Minibinder design against a Mycobacterium timonense DUF732 domain-containing protein

The starting design is a 65-residue minibinder that lays two helices against a mostly helical surface of its target, a DUF732 domain-containing protein from Mycobacterium timonense. All structures and outcomes here are computed predictions, and none comes from an experiment.

Target sequence, possibly one domain of the protein: MCGLTVAVVCAGNAHADQSSDNYVHKYGFLVCAMLDRDPVLTPQRFANIVGYIQRDGSLTEDEATTAVADSSSQWCPEHSLDVQKATSQR

Starting design: NQAIARIYREIRASMKRQRRRHRRRQAAQQGQAAQQQQEEQQEKEEDQRVDRVLARHLPFFLAQA

In silico complex, binder last:
């Protein structure tokens, strides 16, 4: 029965993936513009971007981190390795 | 202020570039020839959205100096 609540549209199973995916589809280009502004993605810069997206999208920290990673891979792959590195160094 | 205007234009260009690149990737996945009228309307709508999003988030970019 609860499996139907995971039918990707069910708010009762609101997991990080669905909220993150929605933000990425709507605002991936915004995330990429934030990444473009800094030639080096320091841990502090990464944390600032994650925190901003967390507030803007009403996401948890984990959801916002996922949104940055997925935005880089789907919209700006040139940043994906830097984002993966910053995620592991959090 | 010319420095603020330059930053605004740079970010706007980045957002438009990301949007165009993303659309090209989607079209390549679909293997579709472009429909001129529909693409022009879609591009106008996307540009308007870029402008709205940039205006909303400009303080973030200005704080980054």
């Amino acid at each position: 029965m609860c499996g139907l609540t995971v039918a990707v549209v069910c708010a009762g199973n609101a997991h990080a993936d669905q909220s993150s995916d929605n933000y990425v589809h709507k605002y991936g280009f915004l995330v990429c513009a934030m990444l473009d502004r800094d030639p080096v993605l320091t841990p502090q810069r990464f944390a600032n971007i994650v925190g901003y997206i967390q507030r803007d999208g009403s996401l948890t920290e984990d959801e916002a981190t996922t949104a940055v990673a997925d935005s880089s891979s789907q919209w700006c792959p040139e940043h994906s390795l830097d984002v993966q590195k910053a995620t592991s160094q959090r | 202020n010319q420095a603020i205007a330059r930053i605004y234009r740079e970010i706007r260009a980045s957002m438009k570039r990301q949007r165009r690149r993303h659309r090209r990737r989607q079209a390549a996945q679909q293997g579709q020839a472009a429909q001129q009228q529909q693409e022009e309307q879609q591009e106008k709508e996307e540009d308007q959205r870029v402008d709205r999003v940039l205006a909303r988030h400009l303080p973030f970019f200005l704080a980054q100096a």

From binder helix 1, M15 rests on the target's F29, L30 and A33, and Q18 on F29 and C32. Around them, binder E10 and I11 meet target R37, S14 and R17 bond to target D36, and R21, H22 and R25 reach the target's Q74, W75 and E78.

From binder helix 2, V50, V53, H57, F60 and F61 cover a largely hydrophobic patch that includes the target's F29, L30, M34, I49 and Y52. At its edges, binder R49 hydrogen-bonds to the backbone of target K26, binder R56 pairs with target D56, and binder Q64 hydrogen-bonds to target R45. Every mutation below is in the binder, and each step is compared with the best design so far.

1. V50Y/V53I/Q64E scores far below the starting design. Before these helix 2 mutations, V50 touches target F29, V53 touches target Y27, F29 and L30, and Q64 bonds to target R45. The variant cannot be placed reliably on the target, so its contacts are unknown. Larger side chains may crowd the surface around F29, but no mutation can be singled out.

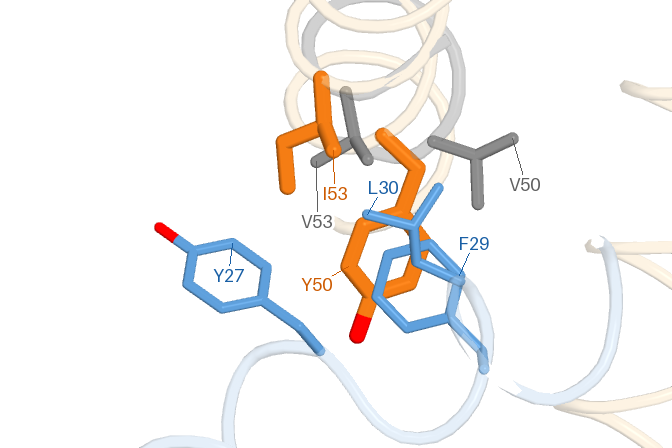
V53I and V50Y beside target Y27, F29 and L30, with old side chains in gray, new ones in orange and target residues in blue. Throughout, dashed lines are the polar contacts of just the one model drawn; the discussion ignores those that don't recur across predictions.

2. Q18H ranks far higher and becomes the best design so far. Like the glutamine, this helix 1 histidine lies against target F29 and C32, but it also contacts D36 and hydrogen-bonds to it. A flat ring with a hydrogen-bond donor plausibly suits a spot where a nonpolar surface meets a carboxylate. The gain comes even though binder R21 loses its bond to the backbone of target W75.

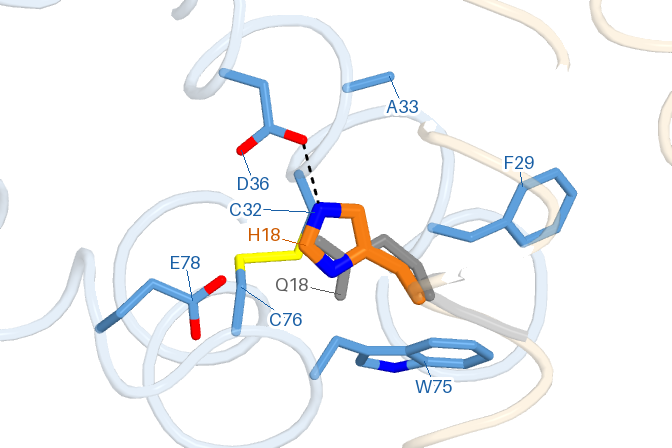
Q18H with target F29, C32, A33, D36, W75, C76 and E78.

3. The predicted effect of V53R is strongly negative, and valine stays. V53 sits on target F29 and L30, whereas the arginine leaves both and touches Y27. Binder R49 also loses its bond to target K26, and binder H57 its contact with target D56. A long, charged side chain appears to be a poor substitute for a compact hydrophobic one here.

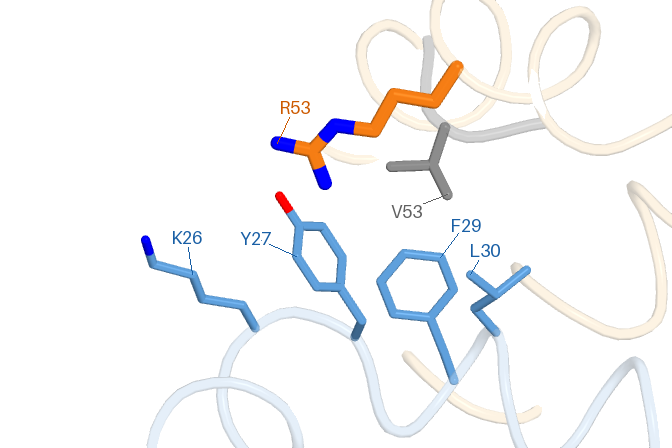
V53R with target K26, Y27, F29 and L30.

4. H22F/R25E/R49I/F61R is far inferior by the score and is set aside. F22 keeps the contact with target W75, but E25 gives up a bond to that residue's backbone, and the isoleucine at 49 loses target K26 and only grazes F29. F61 had covered target L30, A33, M34 and R37. R61 instead lies near the like-charged target R55, and binder E10 loses its salt bridge to R37. Uncovering the hydrophobic patch is a likely cost, though the other mutations may contribute.

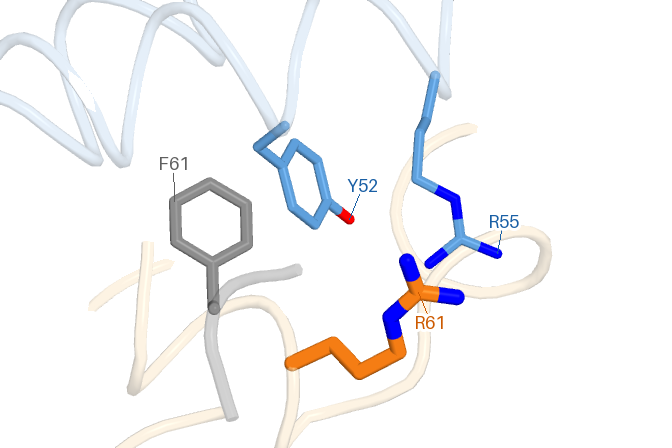
F61R with target Y52 and R55, the old binder superimposed on the new pose.

5. H18M/R21N/H22M/R49Q is expected to hurt greatly and is not kept. M18 still touches target F29 and C32 but cannot bond to D36. N21 loses the salt bridge to target E78, and Q49 loses the bond to the target's K26 backbone. M22 adds target Q74 to its W75 contact. The extra nonpolar contact seems not to make up for the missing polar ones.

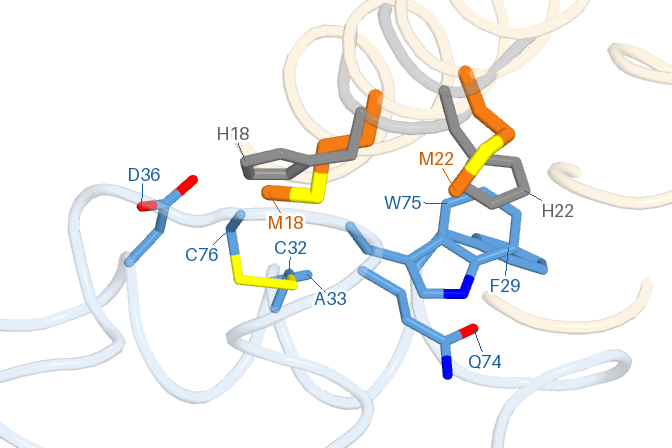
H18M and H22M with target F29, C32, A33, D36, Q74, W75 and C76.

6. F60W ranks about level with the best design so far, which stays in place. Both rings lie against target M34, I49 and Y52, and the tryptophan adds a hydrogen bond to N48. There is room for the larger ring, but the new bond brings no clear advantage.

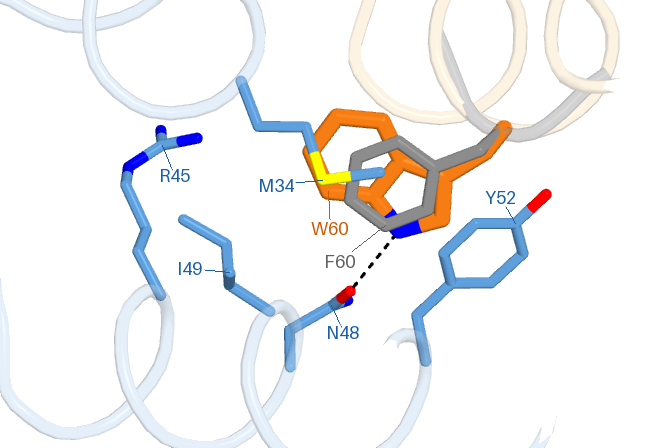
F60W with target M34, R45, N48, I49 and Y52.

7. M15R ranks far lower, so methionine is retained. M15 lies in the middle of the helix 1 contact face, on target F29, L30 and A33. With arginine there, the prediction settles on no dependable binding arrangement. Those target side chains offer nothing to offset a buried charge, which probably explains why this one mutation is so damaging.

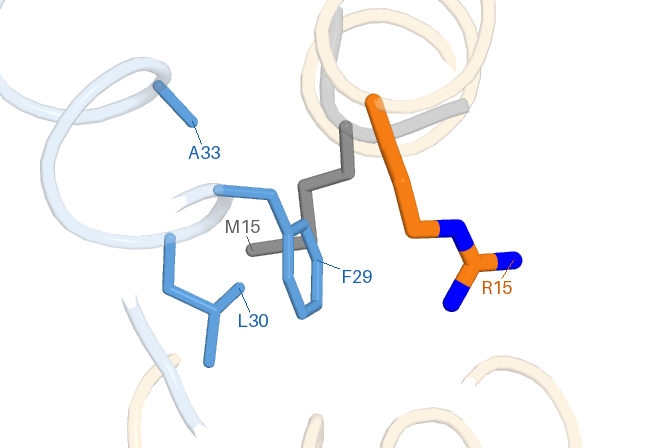
M15R with target F29, L30 and A33.

8. H18M/R25N/F60T scores far below the best design so far and is dropped. It replaces the histidine bonded to target D36, the arginine bonded to the target's W75 backbone, and the ring covering target M34, I49 and Y52. The modelled complex is too uncertain to show new contacts. Weakening both helices' hold at once may be the cause.

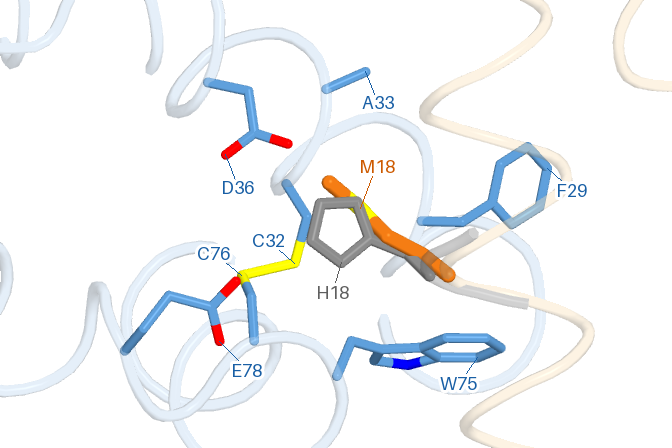
H18M with target F29, C32, A33, D36, W75, C76 and E78.

9. For R49N/V53T/F60M/F61L, the predicted effect is heavily negative, and nothing carries forward. N49 loses the bond to target K26, while T53 keeps F29 and L30 but brings a hydroxyl to that nonpolar surface. M60 no longer reaches target I49, and L61 no longer reaches target A33 or R37. The salt bridge from binder E10 to R37 also goes. Together, the mutations seem to thin helix 2's cover of the patch.

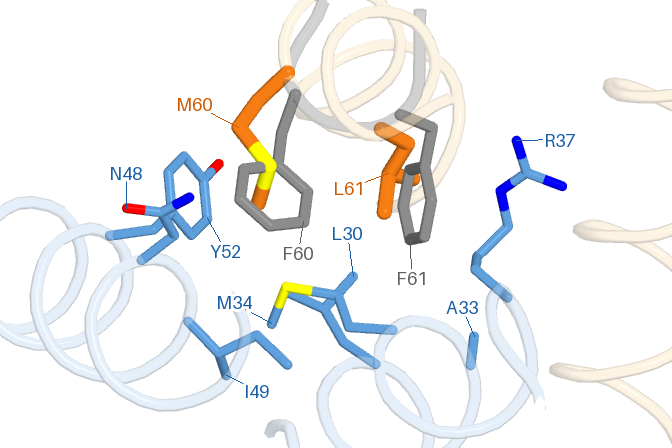
F61L and F60M with target L30, A33, M34, R37, N48, I49 and Y52.

10. H18I/F60V/Q64E leaves the ranking essentially unchanged and is not adopted. I18 trades the bond to target D36 for contact with W75, keeping F29 and C32. V60 retains only target Y52, while E64 turns a hydrogen bond with target R45 into a salt bridge. Gains may offset losses here. At least in this combination, neither histidine at 18 nor a ring at 60 is indispensable.

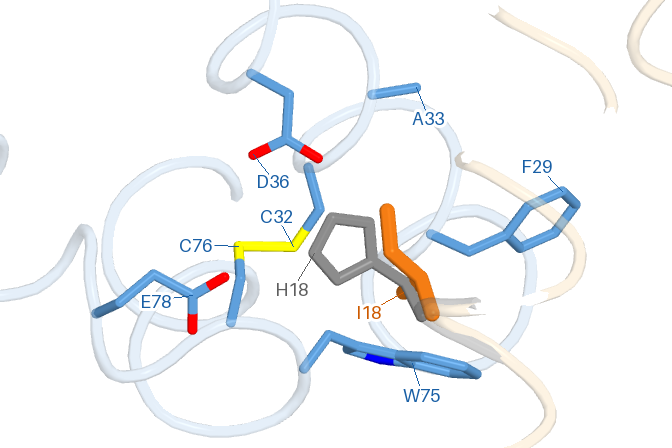
H18I with target F29, C32, A33, D36, W75, C76 and E78.

11. S14V/F61L/Q64E is inferior by the score and is discarded. V14 touches target D36 but cannot hydrogen-bond as serine did. L61 keeps target L30, A33 and M34, but meets R37 only through a backbone hydrogen bond. This time E64 lies near the like-charged target D38, so its pairing with R45 is not dependable. Binder E10 and R17 also lose their salt bridges to target R37 and D36, suggesting a loosened polar rim.

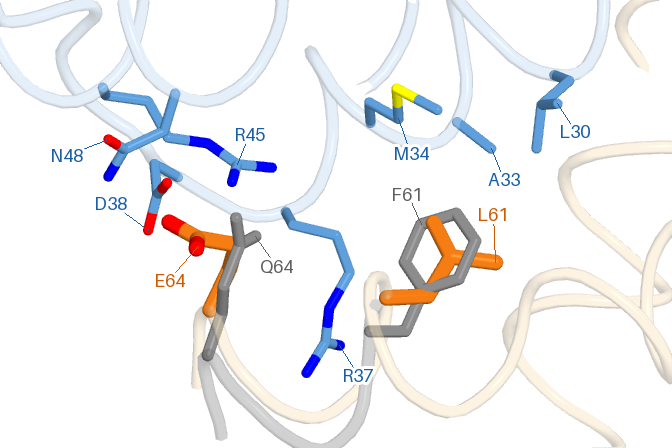
F61L and Q64E with target L30, A33, M34, R37, D38, R45 and N48.

12. H22K/F61L/Q64R ranks lower, leaving the best design so far unchanged. K22 touches target Q74 as well as W75, and L61 behaves as in step 11. R64 abandons target R45 and sits against R37, placing two positive charges together, while binder E10 again loses its bridge to R37. Repulsion and the missing ring at 61 are both plausible costs.

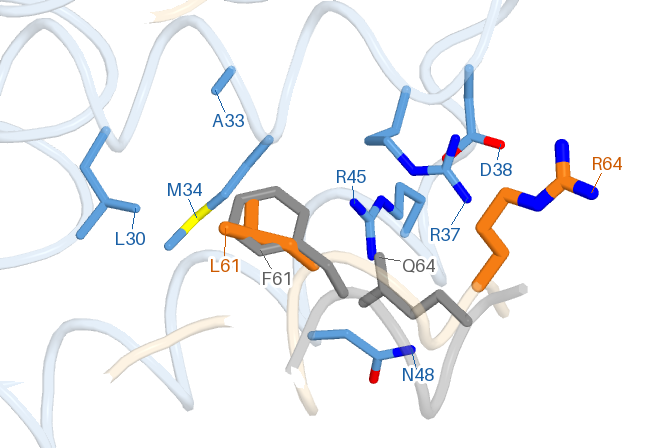
F61L and Q64R with target L30, A33, M34, R37, D38, R45 and N48.

13. I11E/R24L/R49Q is expected to hurt and is not taken up. E11 replaces a nonpolar contact with target R37 by a salt bridge, but binder E10 loses its own, so the bridge merely moves. Position 24 stays clear of the target, and Q49 lets go of target K26 and F29. Binder M15 and F60 slip off target L30 and I49, respectively, and this poorer packing may account for the decline.

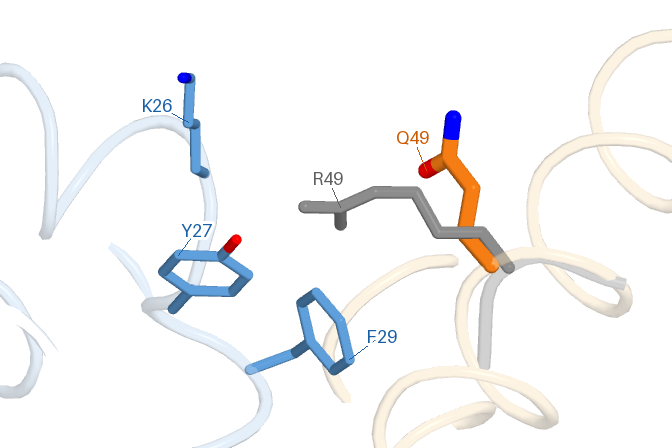
R49Q with target K26, Y27 and F29.

14. A3L/I4R/I11M/A55Q scores about the same and is not retained. Binder positions 3, 4 and 55 make no lasting contact with the target before or after. M11 leans on target R37 as isoleucine did, which suggests that either hydrophobic side chain serves. Binder E10 loses its bridge to R37 and F61 gains a backbone bond to it, with no evident net cost.

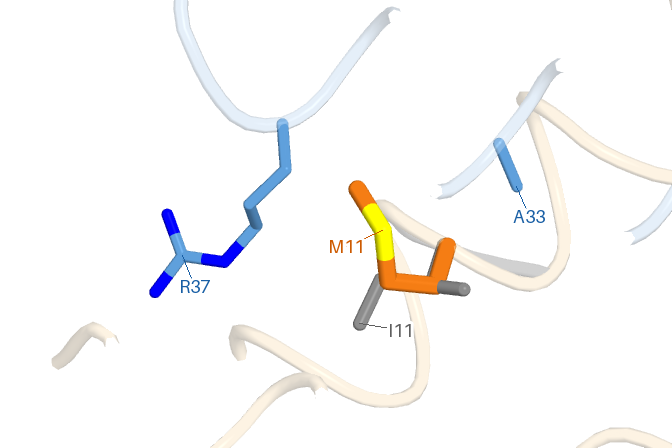
I11M with target A33 and R37.

15. R49F/R52K/F60W is superior by the score and becomes the best design so far. F49 gives up the bond to the target's K26 backbone but lies against K26, Y27 and F29, and binder V53 now reaches Y27 too. Binder K52, like the arginine before it, is off the interface. W60 keeps target M34, I49 and Y52, adds R45 and hydrogen-bonds to N48. Since F60W alone was neutral, the gain probably involves the other mutations or their combination with it.

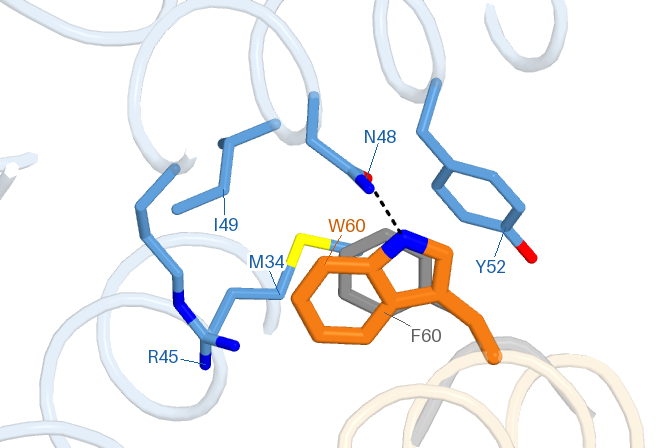
F60W with target M34, R45, N48, I49 and Y52.

16. Q35G/K44R/E46D/F49E scores above the step 15 design, and all four mutations carry forward. Binder position 35, in the connecting loop, and positions 44 and 46, in helix 2, have no sustained target contact in either design. E49 only brushes target Y27 and F29, giving up the phenylalanine's packing, while binder R21 regains its bond to the target's W75 backbone. The contacts do not readily explain the improvement, but they show that the ring at 49 is dispensable.

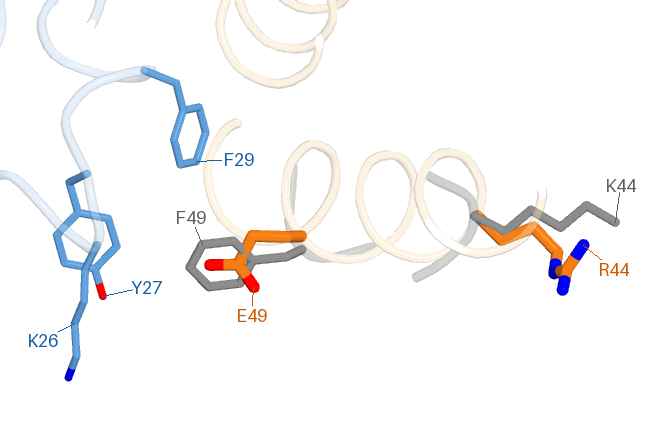
F49E and K44R with target K26, Y27 and F29.

17. W60F makes no appreciable difference to the ranking, so tryptophan stays. Phenylalanine keeps target M34, I49 and Y52 but loses the hydrogen bond to N48. Binder R21 and V53 also lose their contacts with the target's W75 backbone and Y27. As in step 6, the two rings look interchangeable.

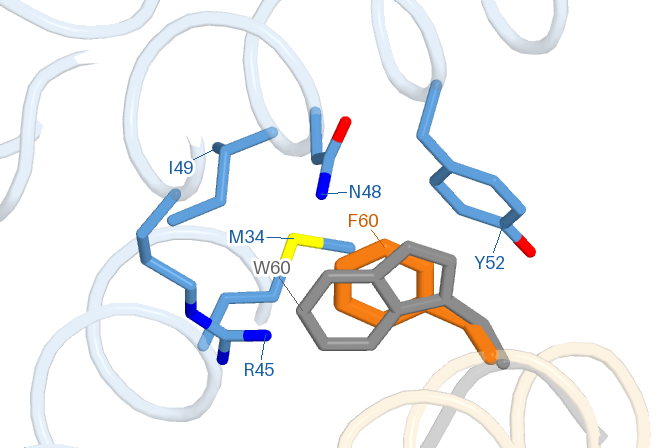
W60F with target M34, R45, N48, I49 and Y52.

The best design overall comes from step 16 and carries Q18H/Q35G/K44R/E46D/R49E/R52K/F60W. It ranks far higher than the start, and its interface is predicted with confidence.

Final design: NQAIARIYREIRASMKRHRRRHRRRQAAQQGQAAGQQQEEQQEREDDQEVDKVLARHLPWFLAQA

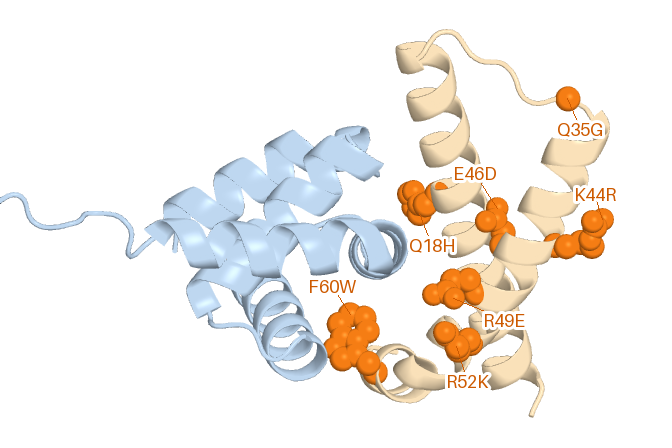
The whole final complex, with the target in pale blue, the binder in pale orange and side chains that differ from the start as orange spheres.

Against this target, the predictions favor a hydrophobic center shared by both binder helices. The clearest cases are binder M15 and V53, over target F29 and L30, where arginine alone at either position is very costly. Phenylalanine is favored at binder 61, over target L30, A33, M34 and R37: every variant replacing it ranks lower, though it is never changed alone. Binder 60 takes phenylalanine or tryptophan equally well over target M34, I49 and Y52. At binder 18, histidine touching target F29 and C32 and bonding to D36 gives the only gain traceable to a single mutation.

Around that center, the favored design keeps complementary polar partners: binder S14 and R17 for target D36, E10 for target R37, R21 for target E78, R56 for target D56, H57 for target Y52 and Q64 for target R45. None of these is tested in isolation. Binder 11 accepts isoleucine or methionine, and binder 49 needs no close contact. The predictions argue against charge on the hydrophobic patch and, more tentatively, against like charges beside target R37 or D38 and added bulk at binder 50 and 53 together.